Scientist: The target is a CMP/dCMP-type deaminase domain-containing protein: MAHELTTDEQQLISYAEKAIIRFNTIRQNHGGIDTLYSFILSDSGKIYDGACFEPSIQQATICGERHAIANLILQESYSARIRSILVADPVPSVQNVSTTPCGTCRHIIHQFSTPEATVLCMQYMRQGTTWVFPRIDTYLIKDLYPYPYTPNEHLWD

The starting nanobody, numbered sequentially along its chain, is: EVQLVESGGGVVQPGRSLRLSCAASGFTISSYYMHWVRQAPGKGLEWIGNIFLAGSTLYNPSLKSLVTISRDDSTNTLYLQMNSLRAEDTAIYYCARASLITINGRLYTYLASWGKGTLVTVSS

Predicted starting complex, target first:
Amino acid sequence: MAHELTTDEQQLISYAEKAIIRFNTIRQNHGGIDTLYSFILSDSGKIYDGACFEPSIQQATICGERHAIANLILQESYSARIRSILVADPVPSVQNVSTTPCGTCRHIIHQFSTPEATVLCMQYMRQGTTWVFPRIDTYLIKDLYPYPYTPNEHLWD
Amino acid sequence: EVQLVESGGGVVQPGRSLRLSCAASGFTISSYYMHWVRQAPGKGLEWIGNIFLAGSTLYNPSLKSLVTISRDDSTNTLYLQMNSLRAEDTAIYYCARASLITINGRLYTYLASWGKGTLVTVSS
């Protein structure tokens, strides 16, 4: 069945486009390159940013999703819930399949969401001094992580 | 009711420029990806380009130097500027609103709402 995105998801896409242009303009002015971003729309209606951070020690790498979730928890606590999350991947050309969250990030997204929380996977590309957003794929978190690891369900009550 | 009404078509000489308009009603134009598509007589649909929510544009590589898409949010109107028109640019020009649609758990971008089109004839 075909479904149109909600008003909230359209808001998140609009926010993400503006944020990506702003962040990458700053990075480009300082010799930086395009990176993966994540943007969380919380049940509170607030949006939280995240960017992939790859330091020289690989074990200290932070995925954009984990960065955005850390910001969500800092501002709203462990009771926070993700309504929608957008993951934006820079690509050299439009791909037939968008990058989806890795397994660790699927678990953490699932932990702070309902099964119907949406995961928007956006491809973006540099075009001159700006960026374009040629493709978005949308998933439900329950479809990306259908058999979640839940070792201590009752400890979370 | 979602409506898209193209205008500005007509007969124009080769080498001239033309600006097409697409008046949108029933929705806010800046909240959706908007597209221009054309169909030459006896040919299939050819995608011209689109404008994203933040206002950046992407074009068909074969048309990139000849066209500019813009949007006026205050009048809820999409524009297509065409320059250096050629006989092969004769076509019906459509604007369309994209929808993001899930089919069998996968999402596609789909041009769900179209105008009736405006005819551009490039003729000496």

Colleague: All structures and binding effects here come from computation rather than measurement.

Scientist: What do T57→K and L100→M do to the nanobody?

Colleague: Together they are computed to be neutral, so the start remains the current lead. In CDR2, K57 keeps the backbone hydrogen bond to target Q127, and in CDR3, M100 rests against target L5 as leucine does. Binder Y32 and Y33 gain contacts with target Q10 and I13, respectively, without net benefit.

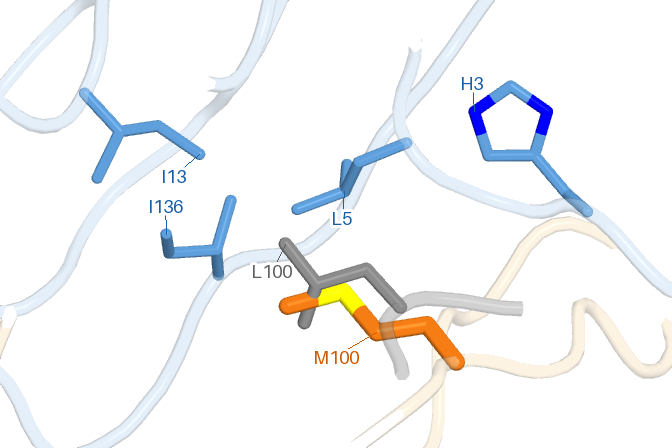
L100→M near target H3, L5, I13 and I136, with the old side chain gray, the new one orange and target residues blue. In every panel, a dashed line is a polar contact in that particular model; the text counts only contacts that most of the models share.

Scientist: What about Y33→T with L100→Q?

Colleague: That mutant is computed to be strongly unfavorable. It has no reliable bound structure. Losing the CDR1 tyrosine's hydrogen bond to target E17 could matter, as could putting a polar amide beside target L5, but the effects can't be separated.

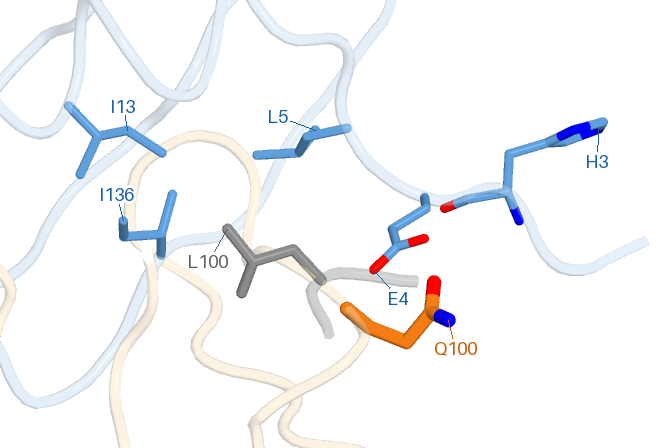
L100→Q, laid onto the earlier pose, with target H3, E4, L5, I13 and I136.

Scientist: And T57→A alone?

Colleague: It is computed to be favorable and becomes the current lead. Both residues bond to target Q127 through the backbone, so threonine's hydroxyl seems dispensable, though the contacts don't explain the gain.

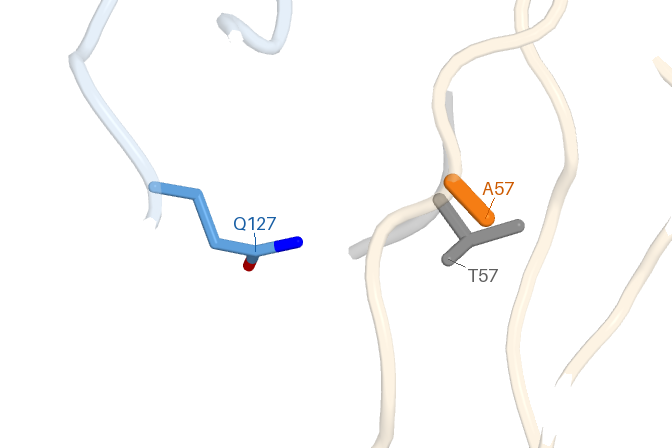
T57→A beside target Q127.

Scientist: How does R106→Y in CDR3 fare?

Colleague: It is computed to be very unfavorable. The arginine lies against target R135 despite their shared positive charge, whereas the tyrosine mutant can't be placed with confidence. Arginines can stack their flat ends, which may offset the repulsion.

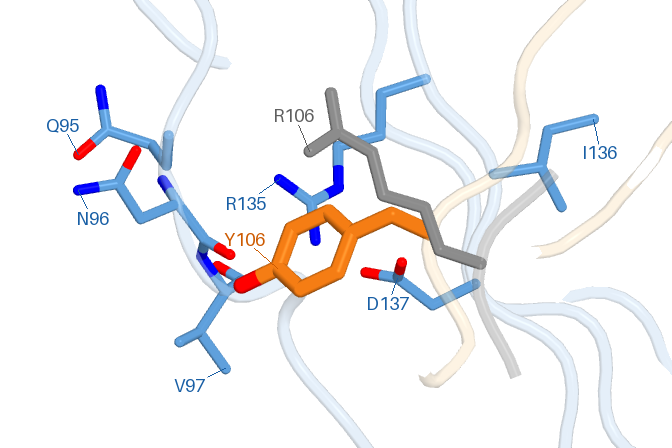
R106→Y, laid onto the earlier pose, near target R135, I136 and D137.

Scientist: What happens with L53→F in CDR2?

Colleague: This replacement is computed to be strongly favorable and joins the current lead. Leucine touches S14 and E17 on a target helix. Phenylalanine keeps those contacts and the backbone bond to E17 while also reaching I13, so the broad ring probably covers the helix better. Binder Y33 also settles against target E17, and binder I101 against target E4.

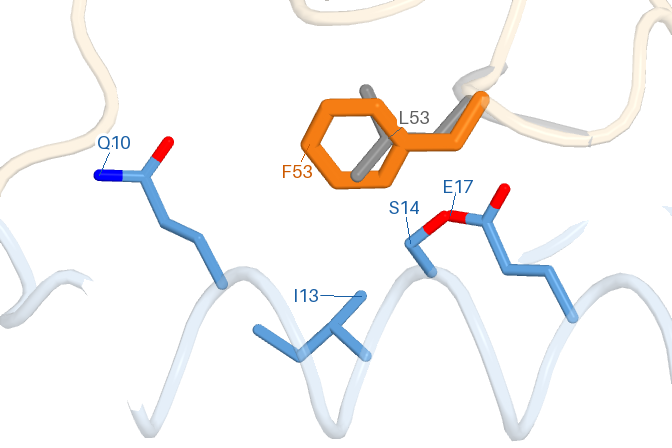
L53→F with target Q10, I13, S14 and E17.

Scientist: And L58→D together with G105→E?

Colleague: The pair is computed to be highly unfavorable. Binder position 58 loses its hydrophobic contact with target V132, and position 105 its backbone bonds to target T138. Binder A57 and T102 also let go of target Q127 and L5. Either new carboxylate could be responsible.

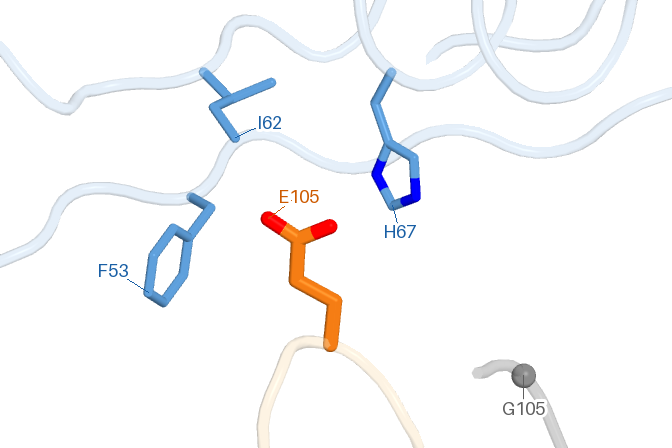
G105→E, with the old binder laid onto the new pose, near the target's F53, I62 and H67.

Scientist: What does T102→N do?

Colleague: It is computed to make little difference and isn't kept. The backbone pairing with target H3 persists. Asparagine trades threonine's packing against target L5 and T138 for contact with H3 and a hydrogen bond to T138, apparently an even exchange, despite added contacts elsewhere with target Q10 and T130.

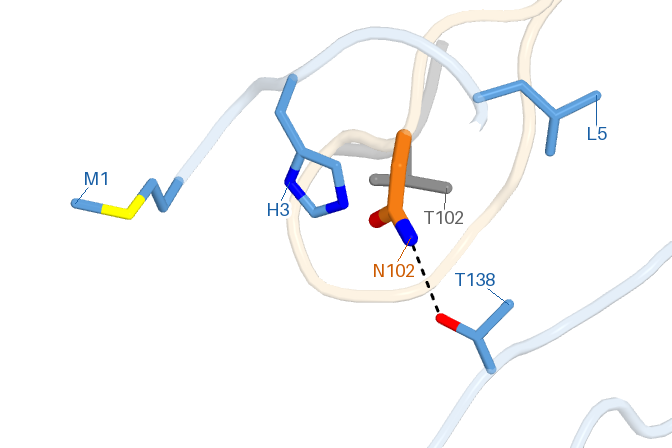
T102→N among target M1, H3, L5 and T138.

Scientist: How about L58→V?

Colleague: That is computed to be strongly unfavorable. Valine loses target V132 and only grazes Q127, while binder Y33, A57 and T102 also shed contacts. Valine is still hydrophobic, so leucine's extra reach seems to matter.

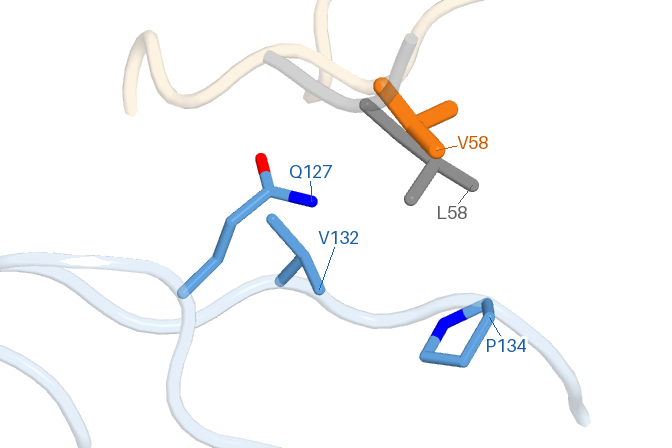
L58→V with target Q127, V132 and P134.

Scientist: And A57→L?

Colleague: Leucine there is computed to be very unfavorable. The backbone bond to target Q127 survives, so the contacts offer no explanation. Size alone is a doubtful cause, since lysine is tolerated alongside L100→M.

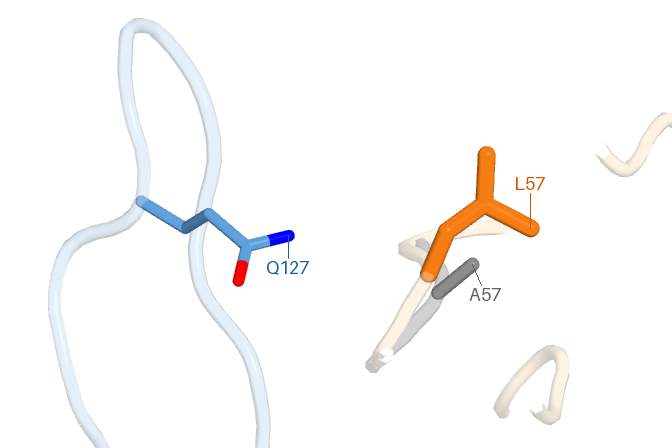
A57→L beside target Q127.

Scientist: What comes of L100→R?

Colleague: The mutant is computed to be sharply unfavorable. Leucine pairs its backbone with target L5 and nestles against that residue, but with arginine no dependable pose emerges. A long, charged side chain probably suits this nonpolar spot poorly.

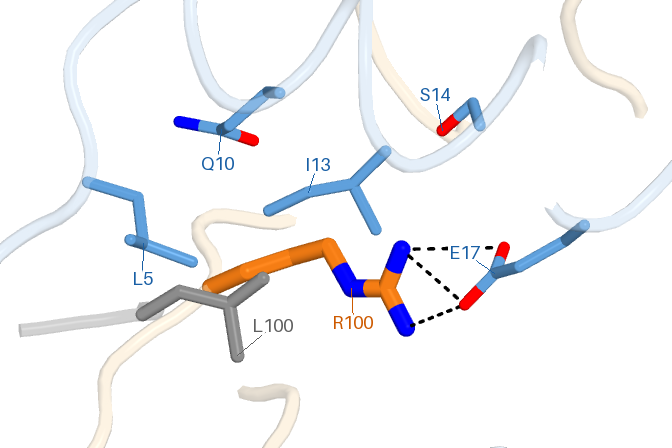
L100→R with target L5, Q10, I13, S14 and E17.

Scientist: What about A57→T?

Colleague: Restoring threonine is computed to be unfavorable, matching the earlier comparison. The backbone bond to target Q127 is again unchanged, leaving the preference for alanine unexplained.

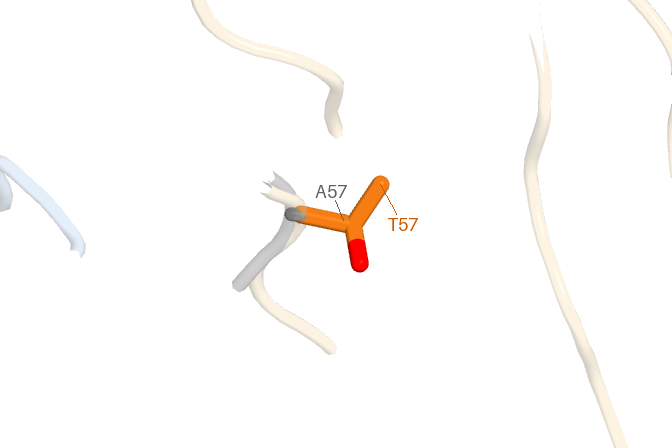
A57→T, with no target residue close enough to be drawn.

Scientist: And T102→V with N104→D?

Colleague: This combination is computed to be favorable, and both replacements enter the current lead. Valine swaps threonine's hydroxyl for a methyl, keeps the backbone pairing with target H3, and leans on H3 and L5 instead of L5 and T138. Where binder N104 has no stable partner, D104 hydrogen-bonds to the backbone of target M1. Binder I101 loses its contact with target E4. The loop may hold the target's N-terminus better, but neither replacement can be credited alone.

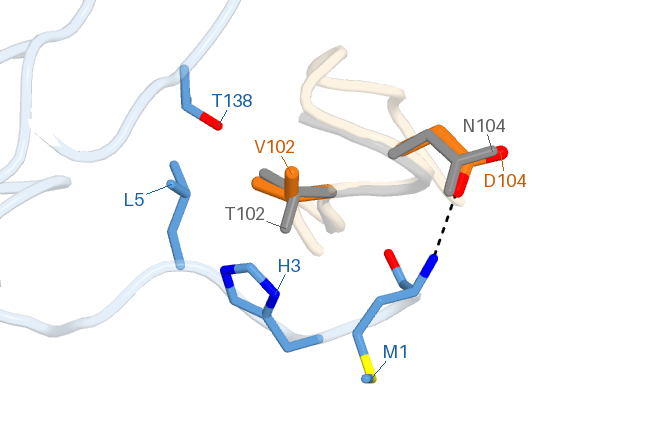
T102→V and N104→D with target M1, H3, L5 and T138.

Scientist: How do A57→T and R106→L fare together?

Colleague: They are computed to be strongly unfavorable. T57 still bonds to target Q127, and binder I103 gains contact with target A2, but L106 merely brushes target R135 and D137. The loss exceeds that of A57→T alone in the previous lead, suggesting that arginine's close contact with R135 matters.

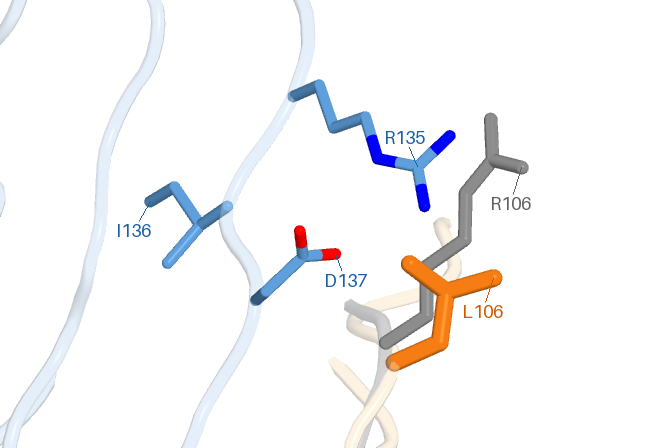
R106→L near target R135, I136 and D137.

Scientist: What of F53→L with R106→S?

Colleague: This mutant is computed to be highly unfavorable. Serine removes the like-charge pairing and hydrogen-bonds to target R135 and D137. L53 touches the same helix residues as phenylalanine, but binder Y33 no longer rests against target E17. Losing the ring plausibly contributes, while serine's own effect is unresolved.

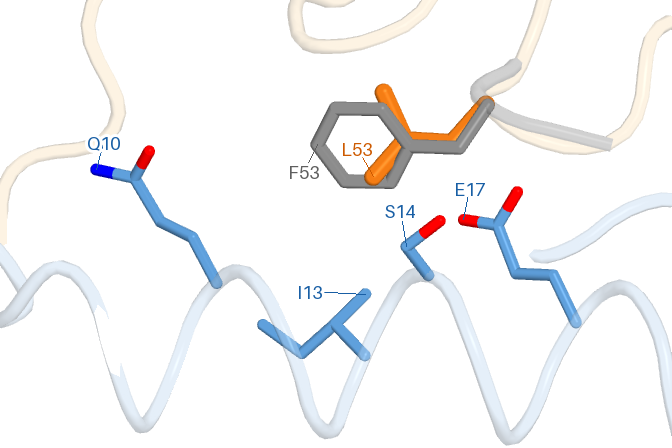
F53→L with target Q10, I13, S14 and E17.

Scientist: And Y33→L?

Colleague: It is computed to be very unfavorable, and the binder's placement becomes uncertain. Tyrosine both lies against target E17 and hydrogen-bonds to it. Leucine has no hydroxyl to offer that carboxylate and no ring, which likely explains the loss.

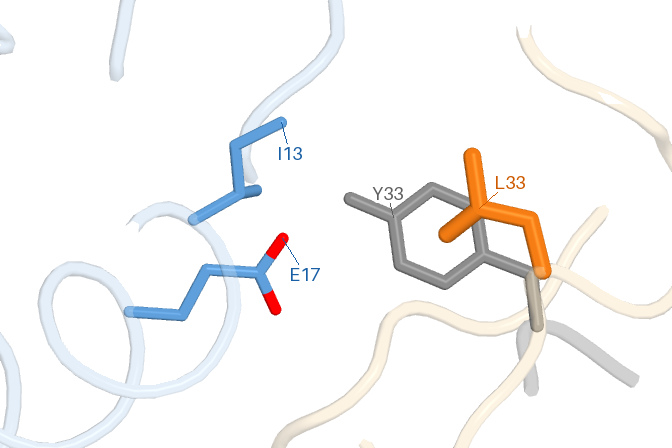
Y33→L beside target I13 and E17.

Scientist: What about F53→L with V102→I?

Colleague: Together they are computed to be strongly unfavorable. I102 keeps valine's contacts and adds target T138, but L53 loses target I13, and binder Y33 loses its packing against target E17. That points toward the missing ring, though isoleucine isn't tested alone.

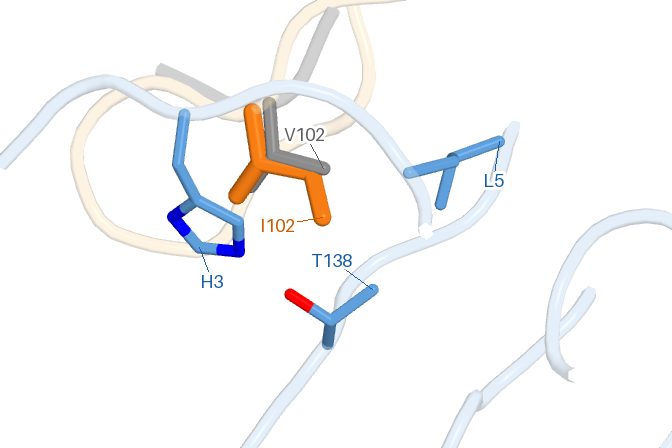
V102→I with target H3, L5 and T138.

Scientist: How does L100→H fare?

Colleague: Histidine is computed to be unfavorable. It retains both the backbone pairing and the packing with target L5, so the contacts don't show why. Its more polar ring may be a poorer partner for that leucine.

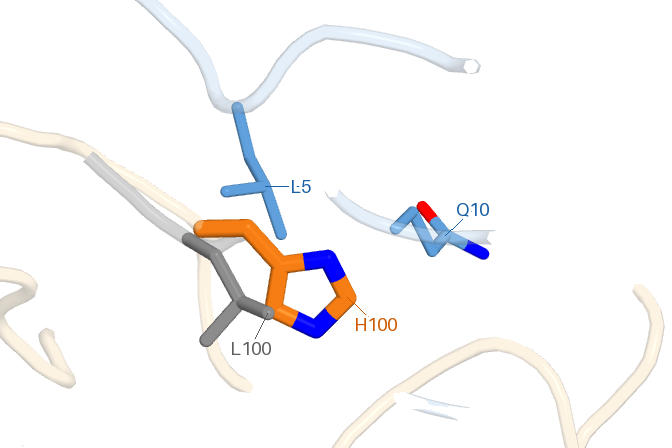
L100→H near target L5 and Q10.

Scientist: Which design is best overall?

Colleague: The one carrying L53→F, T57→A, T102→V and N104→D, which is computed to be strongly favorable relative to the start and has a confidently predicted interface. Its sequence is: EVQLVESGGGVVQPGRSLRLSCAASGFTISSYYMHWVRQAPGKGLEWIGNIFFAGSALYNPSLKSLVTISRDDSTNTLYLQMNSLRAEDTAIYYCARASLIVIDGRLYTYLASWGKGTLVTVSS

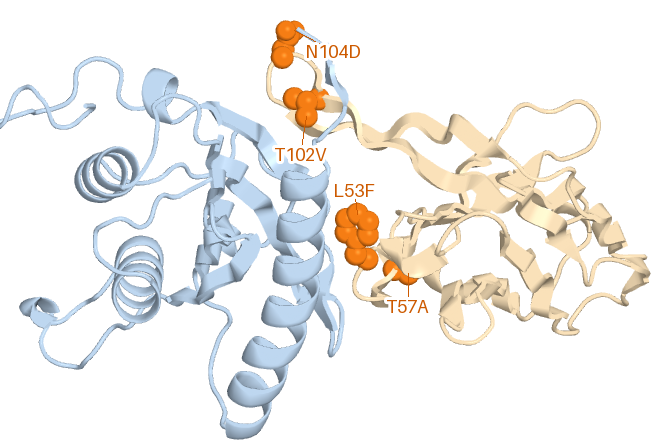
The whole complex, with the target pale blue, the binder pale orange and side chains that differ from the start as orange spheres.

Scientist: So what does this target want from a binder?

Colleague: The predictions favor aromatic residues against its helix: binder Y33 hydrogen-bonding to target E17, and binder F53 covering target I13, S14 and E17. In CDR2 they also prefer alanine at 57 and a leucine at 58 long enough to reach target V132.

In CDR3, they favor backbone pairing with the target's N-terminal stretch, with leucine at 100 against target L5, and V102 and D104, as a pair, along target H3 and M1. Binder G105 and L107 pair with target T138 and I136, and arginine remains the preferred choice at 106 despite facing target R135.

They argue against leucine at 33, 53 or 57, a shorter side chain at 58, charged or polar residues at 100, and tyrosine at 106. Extra hydrogen bonds or contacts alone don't guarantee better predicted binding.